# Antibody Fv variants against the GIY-YIG domain of UvrC

Target, the GIY-YIG domain of UvrABC system protein C from Limosilactobacillus reuteri: DKPGCYLMKNINDQIIYVGKAKNLKNRVRSYFKSSHTGKVAKMVSEVADFETIVTSTNKESFLLEITLIQKHQPYFNI

Starting Fv: VH: QVQLVQSGAEVKKPGASVKVSCKASGYDFSFKSIHWVRQAPGQGLEWMGYISPSLFKTKYNEKFRGKATMTSDTSASTAYMELSSLRSDDTAVYYCARRMRHGNSFAYWGQGTTVTVSS VL: DIVMTQSPSTLSASVGDRVTITCKASQDIGKYLAWYQQKPGKAPKLLISDATKLQSGVPSRFSGSGSGTEFTLTISSLQPDDFATYFCQQLKSIPWTFGQGTKLEIK

Backbone model:
């Protein structure tokens, strides 16, 4: 997989969390392979779909993540 | 372009089971949930639930819990729905559907699979 | 479960007429409402998302309005291709429920 950002979406297609990863599919799958507590468990329970945006570099993924968080103000990004 | 192609019509006896398939193309199957909707003859539409392949997550309408089992095969880009302990009132057309690229409405539908349960 | 009530159940109209179909939700669903057209033997076709957003390829004579608990689908000048059954669907909370449908027939 490639570096980039992932956007977690609830059942209403609202973006509820944005993150970045070097391996997008592995990162997203990891949220759902193990149990979680607190805020992460709440987020996982609400996720229905996700979207990825692949970037060429880790620097691009970092800048994209900031931009997406600012634009969408996802609930679980605090 | 997004396509959902379903398996063919089935005729079953009461008590049997049936497994309907929905093969997806035109997008990365792992990124979007597949929803199932049923329509009994002359009736409206009922949302049955969804499977999210990459999230290992299923959600069922309470009405269909225990009746329907939703699975998927990501390598085949195919979603499945199995109906167990069939009764005559399970006779319906069963659709798979996928949401819009950006939005929550069902923009993409399979052609439907007619399941007929008769003795 | 959120109950969606459509009215009328059957509507008879002529080509060229303006028709309006109403959908009421049993609780506030914001703008999380879709409208579908369905012809016999065919899958539903999405016409309108988010109460008011016309889908690509859908004729501009179709429009949607409303928010909260009351919604309308309007066809401004009915065409022969528009005789079908129409469903609303709420997408606020699962189970995502449909209205009972409105059959639009030739008068």

The site on the target combines helical residues (Lys25, Val28, Arg29, Phe32 and Val44 to Glu46), Val47 and the following strand through Thr52, and Lys9 with the loop from Asn10 to Gln14. Numbering runs sequentially along each chain, without an antibody scheme.

All structures here are predicted, and every binding outcome is computed from them rather than measured. Each candidate is built on and compared with the best design so far, called the reference. The first reference is the starting Fv, which cannot be placed reliably on the target.

1. Heavy-chain Leu55 to Phe, in CDR-H2, with light-chain Ser93 to Asn, in CDR-L3, leaves predicted binding about the same. Both side chains grow, but neither design settles into a dependable pose, so there are no contacts to interpret.

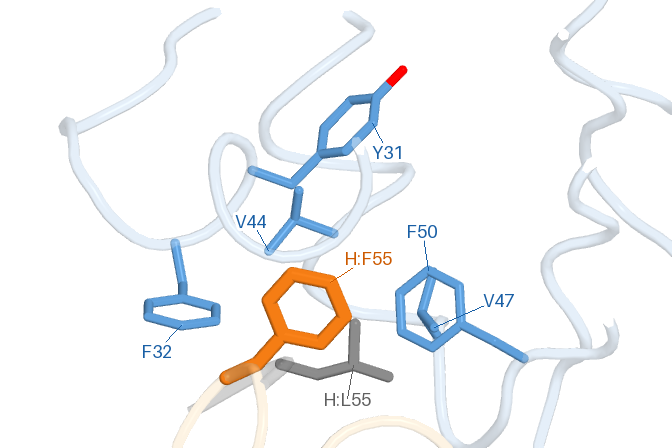
Heavy-chain Leu55 to Phe, with the old binder overlaid on the new pose, shows the old side chain in gray, the new in orange and target residues including Phe32 and Phe50 in blue. Only one of the repeated predictions is pictured each time, with dashes for its possible hydrogen bonds; the text goes by what most predictions agree on, which may be fewer bonds.

2. Heavy-chain Lys32 to Phe, in CDR-H1, with heavy-chain Asn104 to Thr, in CDR-H3, ranks worse. The pair trades a charge for an aromatic ring and an amide for a branched hydroxyl side chain. Placement remains too uncertain to explain the drop.

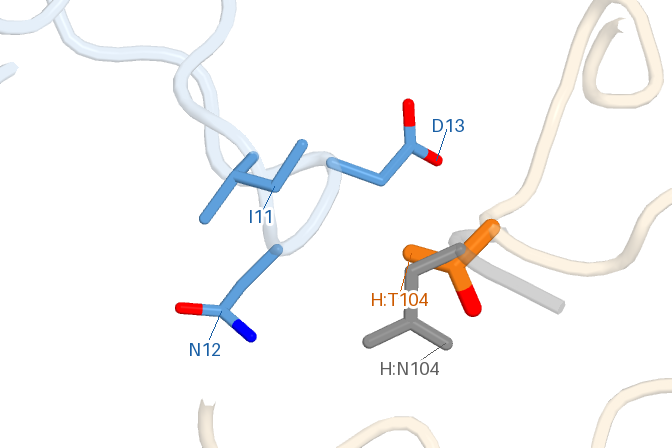
Heavy-chain Asn104 to Thr beside target Ile11, Asn12 and Asp13.

3. Heavy-chain Asn104 to Thr alone gives a predicted gain and becomes the reference. The Fv now has a credible pose, with the threonine against target Asn12, where its compact shape may suit the loop. This implicates heavy-chain Lys32 to Phe in the previous loss.

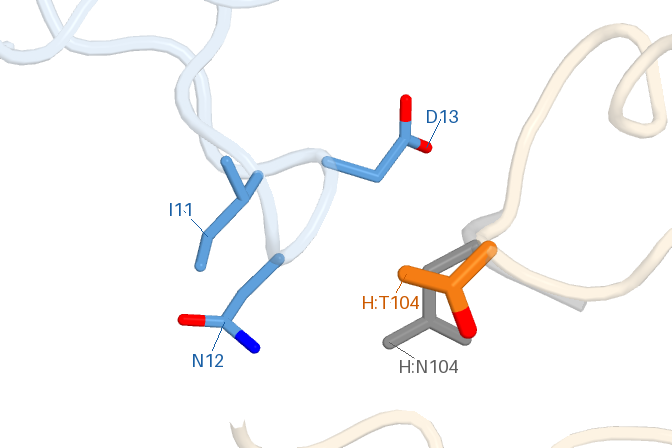
Heavy-chain Asn104 to Thr with target Ile11 through Asp13.

4. Heavy-chain Leu55 to Phe and Arg101 to Pro make little predicted difference, and the reference stays. The phenylalanine keeps leucine's contacts with target Phe32 and Phe50 and adds Val47. The CDR-H3 arginine only grazes target Lys9 and Glu51, so replacing it may sacrifice little.

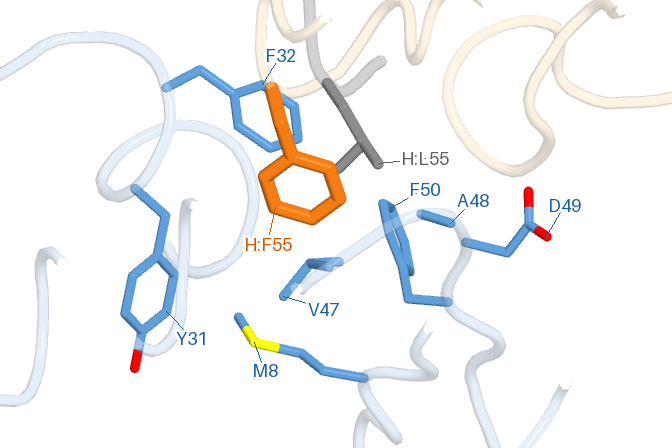
Heavy-chain Leu55 to Phe among target Phe32, Val47 and Phe50.

5. Light-chain Lys92 to Thr and Trp96 to Asn are expected to reduce affinity. In the reference, the lysine's backbone hydrogen-bonds to target Asn12 and the tryptophan covers target Ile11. The mutant has no reliable pose. Losing the large nonpolar ring is a plausible cause, though neither CDR-L3 mutation is tested alone.

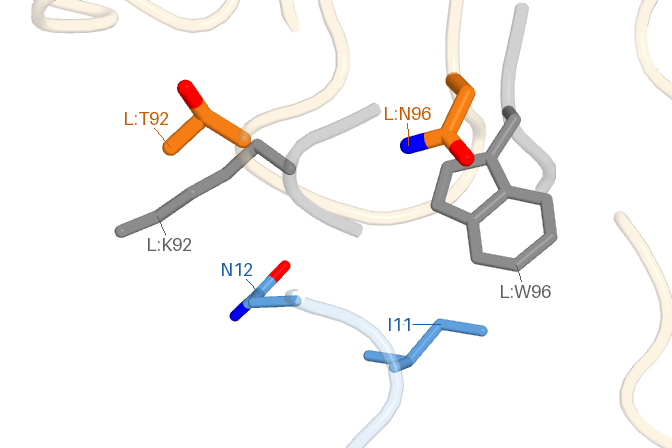
Light-chain Lys92 to Thr and Trp96 to Asn near target Ile11 and Asn12.

6. With heavy-chain Ser30 to Glu, the Fv is predicted to bind more tightly, and the mutation is kept. This CDR-H1 serine only brushes target Phe50, whereas glutamate rests against target Lys25 and forms a salt bridge with Arg29. A negative charge appears to suit that basic helix. Neighbouring heavy-chain Phe31 also gains a backbone hydrogen bond with target Phe50.

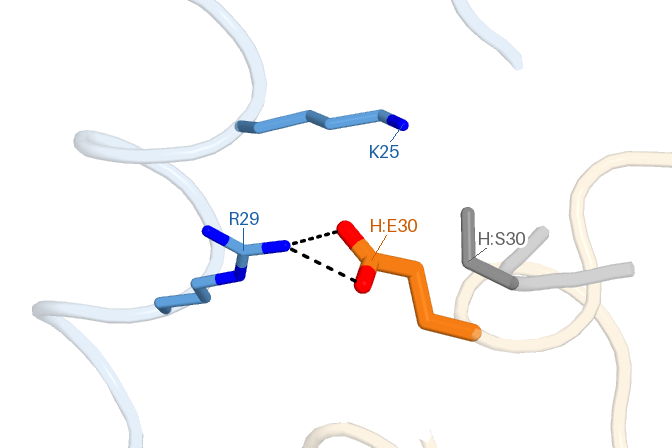
Heavy-chain Ser30 to Glu with target Lys25 and Arg29.

7. Heavy-chain Ser54 to Leu ranks about level and is not kept. Serine's glancing contacts give way to packing against target Val28, Arg29, Phe32 and Phe50. Heavy-chain Lys32 meanwhile stops resting on target Asp49, which may offset the added contact.

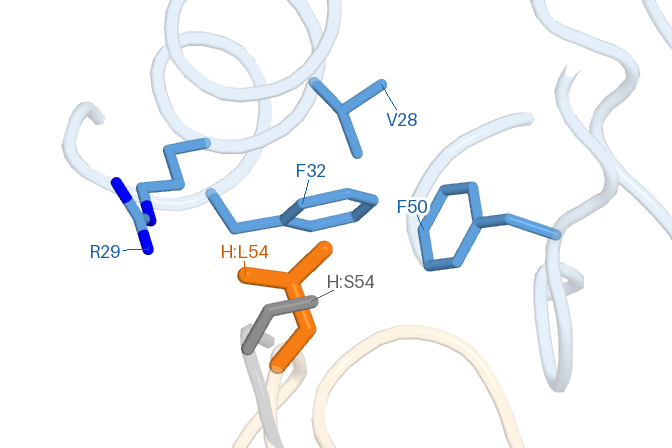
Heavy-chain Ser54 to Leu among target Val28, Arg29, Phe32 and Phe50.

8. For heavy-chain Phe31 to Ser with Lys57 to Trp, the predicted effect is negative. Serine gives up the ring's packing on target Lys25, Val28, Phe50 and Thr52, and salt bridges from heavy-chain Asp28 and Glu30 disappear. Tryptophan reaches target Phe32 and Val44 but lacks lysine's hydrogen bond to the target Ser45 backbone. The new packing apparently cannot cover these losses.

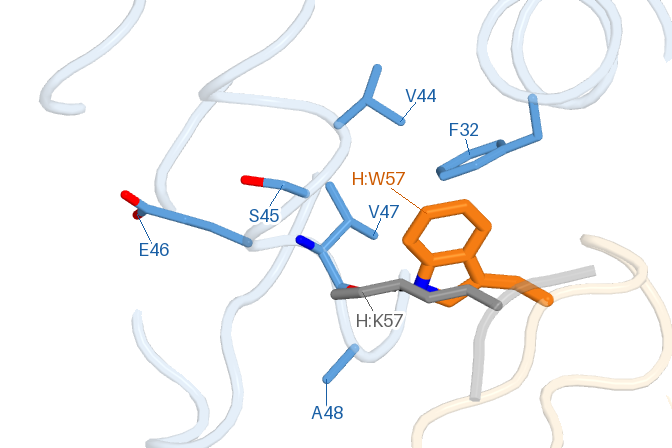
Heavy-chain Lys57 to Trp near target Phe32, Val44, Ser45 and Val47.

9. Heavy-chain Leu55 to Phe with Arg99 to Tyr brings a large predicted loss. The CDR-H3 arginine links the target Ile11 backbone and Asp49 through a hydrogen bond and a salt bridge, and the mutant cannot be placed confidently. Since the phenylalanine appears in earlier neutral pairs, removing the arginine is the likelier cause.

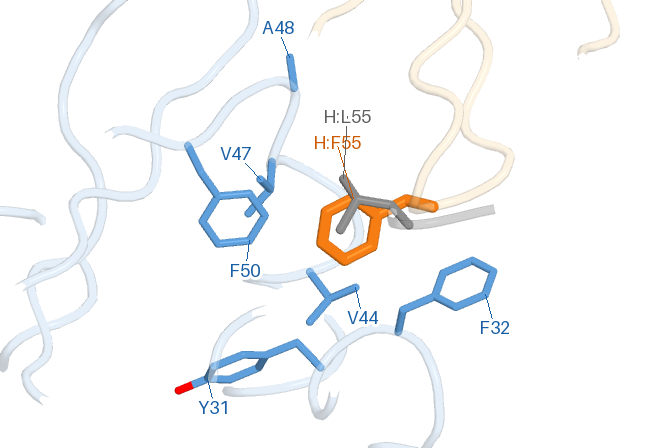
Heavy-chain Leu55 to Phe beside target Phe32, Val44, Val47 and Phe50.

10. Heavy-chain Ser52 to Leu with Ser54 to Met ranks far better, and both carry forward. Leucine exchanges a hydrogen bond to the target Ala48 backbone for packing on Val47, Ala48 and Phe50. Methionine lies across target Lys25, Val28, Arg29 and Phe50. Together these CDR-H2 residues seem to fill the space between helix and strand, although their shares cannot be separated. Heavy-chain Lys32 also gains a salt bridge with target Asp49.

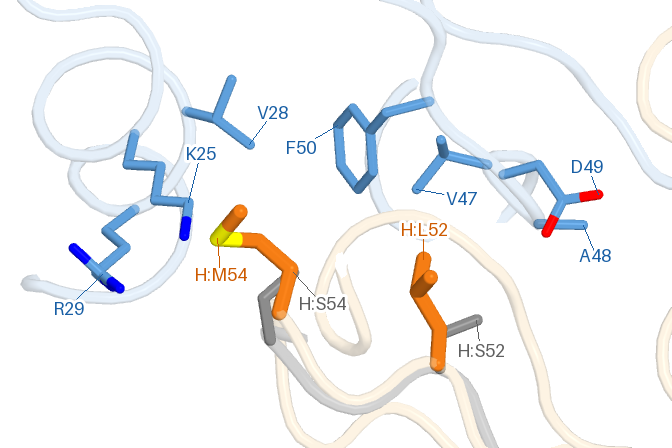
Heavy-chain Ser52 to Leu and Ser54 to Met with target Val28, Arg29, Val47 and Phe50.

11. Heavy-chain Ser33 to Tyr and His102 to Lys are expected to reduce affinity sharply. The serine hydrogen-bonds with target Ala48 and Asp49, while the histidine sits at the fringe of the interface. No dependable pose remains, perhaps because tyrosine is too bulky so near the strand, though the lysine could contribute.

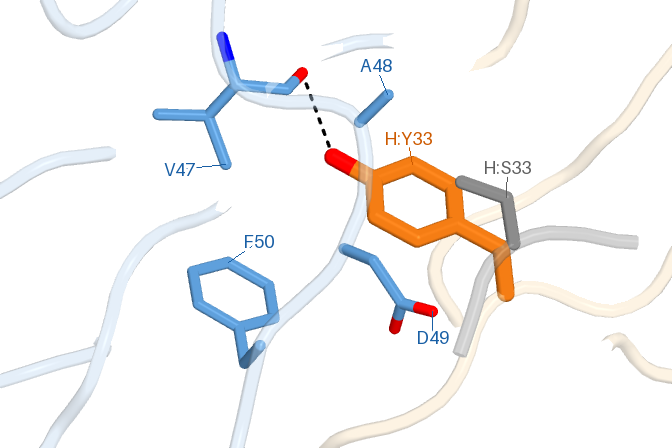
Heavy-chain Ser33 to Tyr alongside target Val47 through Phe50.

12. The candidate with heavy-chain Leu52 to Ile and Met54 to Tyr is predicted to bind more weakly. Isoleucine holds target Val47 and Ala48, and tyrosine hydrogen-bonds to target Arg29, but neither covers Phe50. Salt bridges from heavy-chain Asp28 and Glu30 are also lost. Shape seems to matter here as well as hydrophobicity.

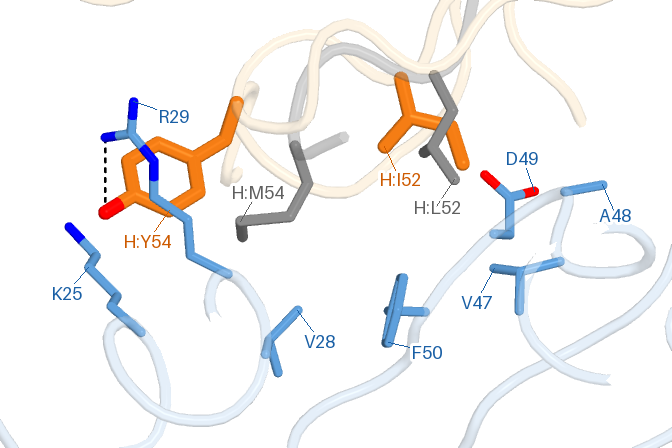
Heavy-chain Leu52 to Ile and Met54 to Tyr near target Arg29, Val47, Ala48 and Phe50.

13. Heavy-chain Tyr50 to Met has essentially no predicted effect, so tyrosine stays. Methionine retains contact with target Ala48 but not Ile11, which heavy-chain Lys59 now meets. That handover may be why the ring is dispensable.

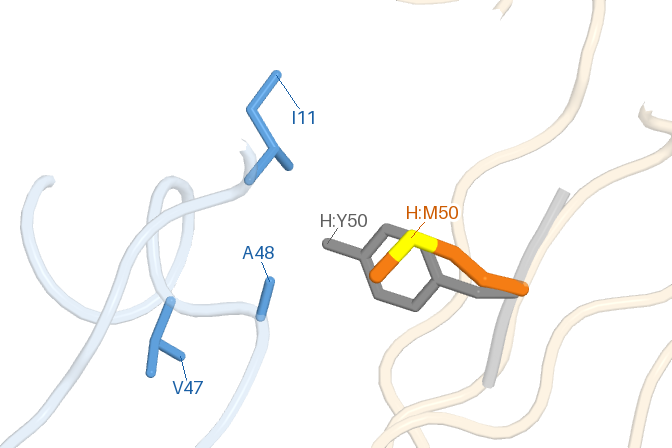
Heavy-chain Tyr50 to Met with target Ile11, Val47 and Ala48.

14. Heavy-chain Ser33 to Asn with light-chain Ile94 to Leu yields a predicted loss. Their direct contacts do not explain it: asparagine keeps the hydrogen bonds with target Ala48 and Asp49, and leucine still meets target Ile11. Indirect shifts may matter, since heavy-chain Leu52 leaves target Val47 and heavy-chain Arg99 loses its bond to target Asn10.

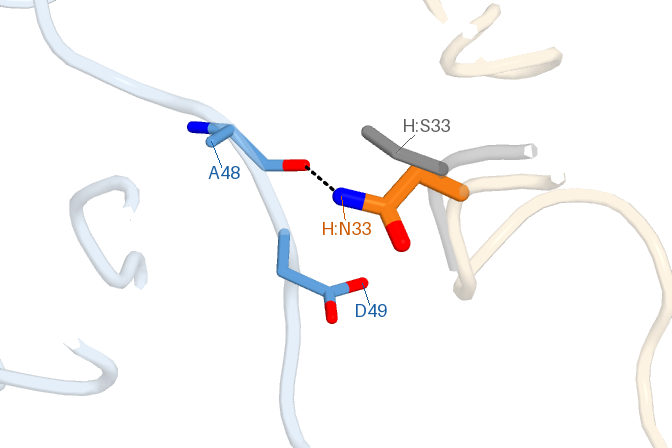
Heavy-chain Ser33 to Asn beside target Ala48 and Asp49.

15. Heavy-chain Leu52 to Trp with Lys57 to Asp ranks far worse. Tryptophan reaches target Phe32 and Asp49 but leaves Phe50, as does heavy-chain Leu55. The short, acidic aspartate cannot donate lysine's hydrogen bonds to the target Ser45 and Val47 backbone. Either disruption could drive the decline.

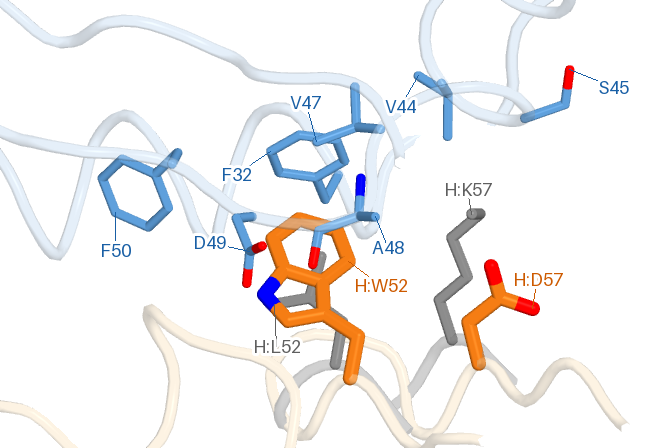
Heavy-chain Leu52 to Trp and Lys57 to Asp among target Phe32, Ser45, Val47 and Phe50.

16. Light-chain Leu91 to Ser and Ile94 to Leu are expected to enhance affinity slightly, and both enter the reference. The first position keeps its backbone hydrogen bond to target Asn12 and the second its packing on target Ile11, leaving the gain unexplained. It does suggest that heavy-chain Asn33 is the liability in candidate 14.

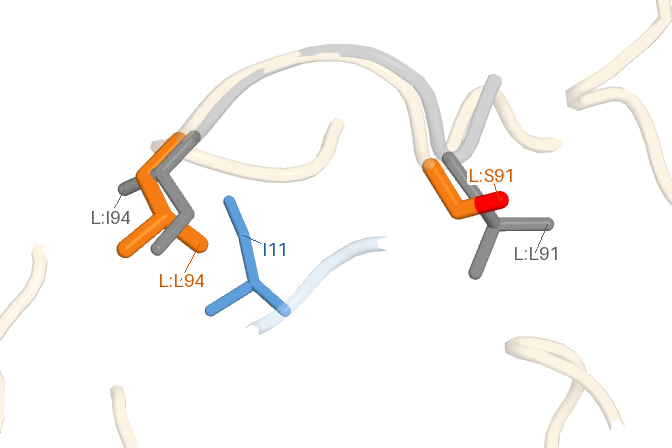
Light-chain Leu91 to Ser and Ile94 to Leu with target Ile11.

17. Heavy-chain Leu55 to Phe with Met100 to Ile is predicted to be roughly neutral and is not retained. The ring stays on target Phe32 and swaps Phe50 for Val44, possibly an even exchange. Heavy-chain position 100 makes no consistent target contact with either side chain.

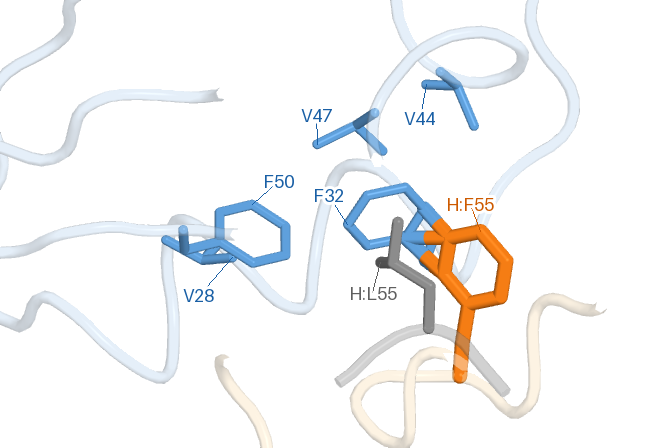
Heavy-chain Leu55 to Phe near target Phe32, Val44 and Phe50.

18. Heavy-chain Phe56 to Asp with light-chain Lys31 to Asn, in CDR-L1, hardly moves the ranking, and the reference stands. Neither position steadily engages the target before or after, which probably explains the tolerance for such different chemistry.

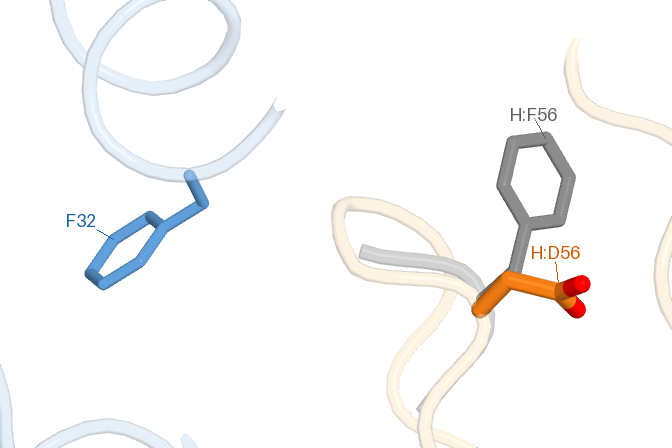
Heavy-chain Phe56 to Asp with target Phe32.

19. Heavy-chain Leu52 to Tyr has a negative predicted effect. Tyrosine keeps target Ala48 and Phe50 and adds a hydrogen bond to Asp49, but gives up Val47. Heavy-chain Phe31 also loses its backbone bond with target Phe50 and its packing on Thr52, suggesting that the larger ring disturbs CDR-H1 along the strand.

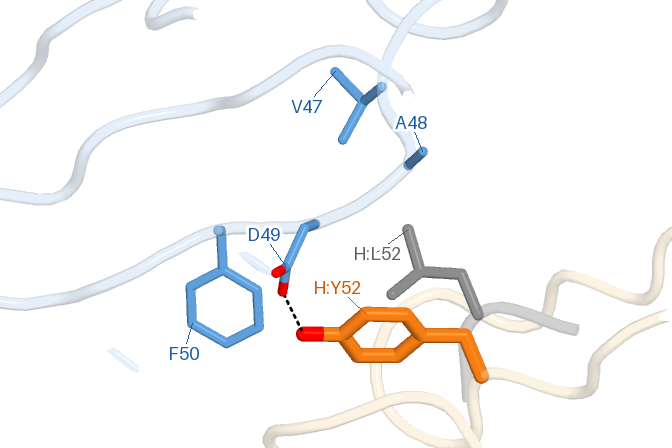
Heavy-chain Leu52 to Tyr alongside target Val47 through Phe50.

The best design overall is candidate 16, which ranks far better than the start and has a confidently predicted interface. It carries heavy-chain Ser30 to Glu, Ser52 to Leu, Ser54 to Met and Asn104 to Thr, plus light-chain Leu91 to Ser and Ile94 to Leu.

Its sequence: VH: QVQLVQSGAEVKKPGASVKVSCKASGYDFEFKSIHWVRQAPGQGLEWMGYILPMLFKTKYNEKFRGKATMTSDTSASTAYMELSSLRSDDTAVYYCARRMRHGTSFAYWGQGTTVTVSS VL: DIVMTQSPSTLSASVGDRVTITCKASQDIGKYLAWYQQKPGKAPKLLISDATKLQSGVPSRFSGSGSGTEFTLTISSLQPDDFATYFCQQSKSLPWTFGQGTKLEIK

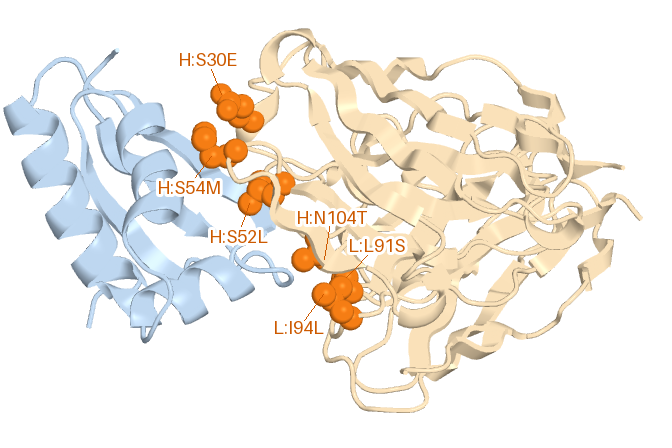
The final complex, with the target pale blue, the binder pale orange and side chains that differ from the start as orange spheres.

Against this target, the predictions favor acidic residues at heavy-chain 28 and 30, facing target Lys25 and Arg29. Around target Phe50 they favor fitted nonpolar packing from heavy-chain Phe31, Leu52 and Met54, with Leu or Phe at heavy-chain 55. The preferred polar anchors are a small heavy-chain Ser33 against the strand, heavy-chain Lys32 and Arg99 paired with target Asp49, and heavy-chain Lys57 bonding to the target backbone. At the target Ile11 to Asp13 loop, they favor compact heavy-chain Thr104, nonpolar light-chain Leu94 and Trp96, and backbone hydrogen bonds from light-chain 91 and 92.

The predictions argue against aromatics at heavy-chain 32 and 52. With less certainty, because the mutations come in pairs, they also disfavor enlarging heavy-chain Ser33, removing the positive charge at heavy-chain 57 or 99, and replacing heavy-chain Phe31 or light-chain Trp96 with small polar residues.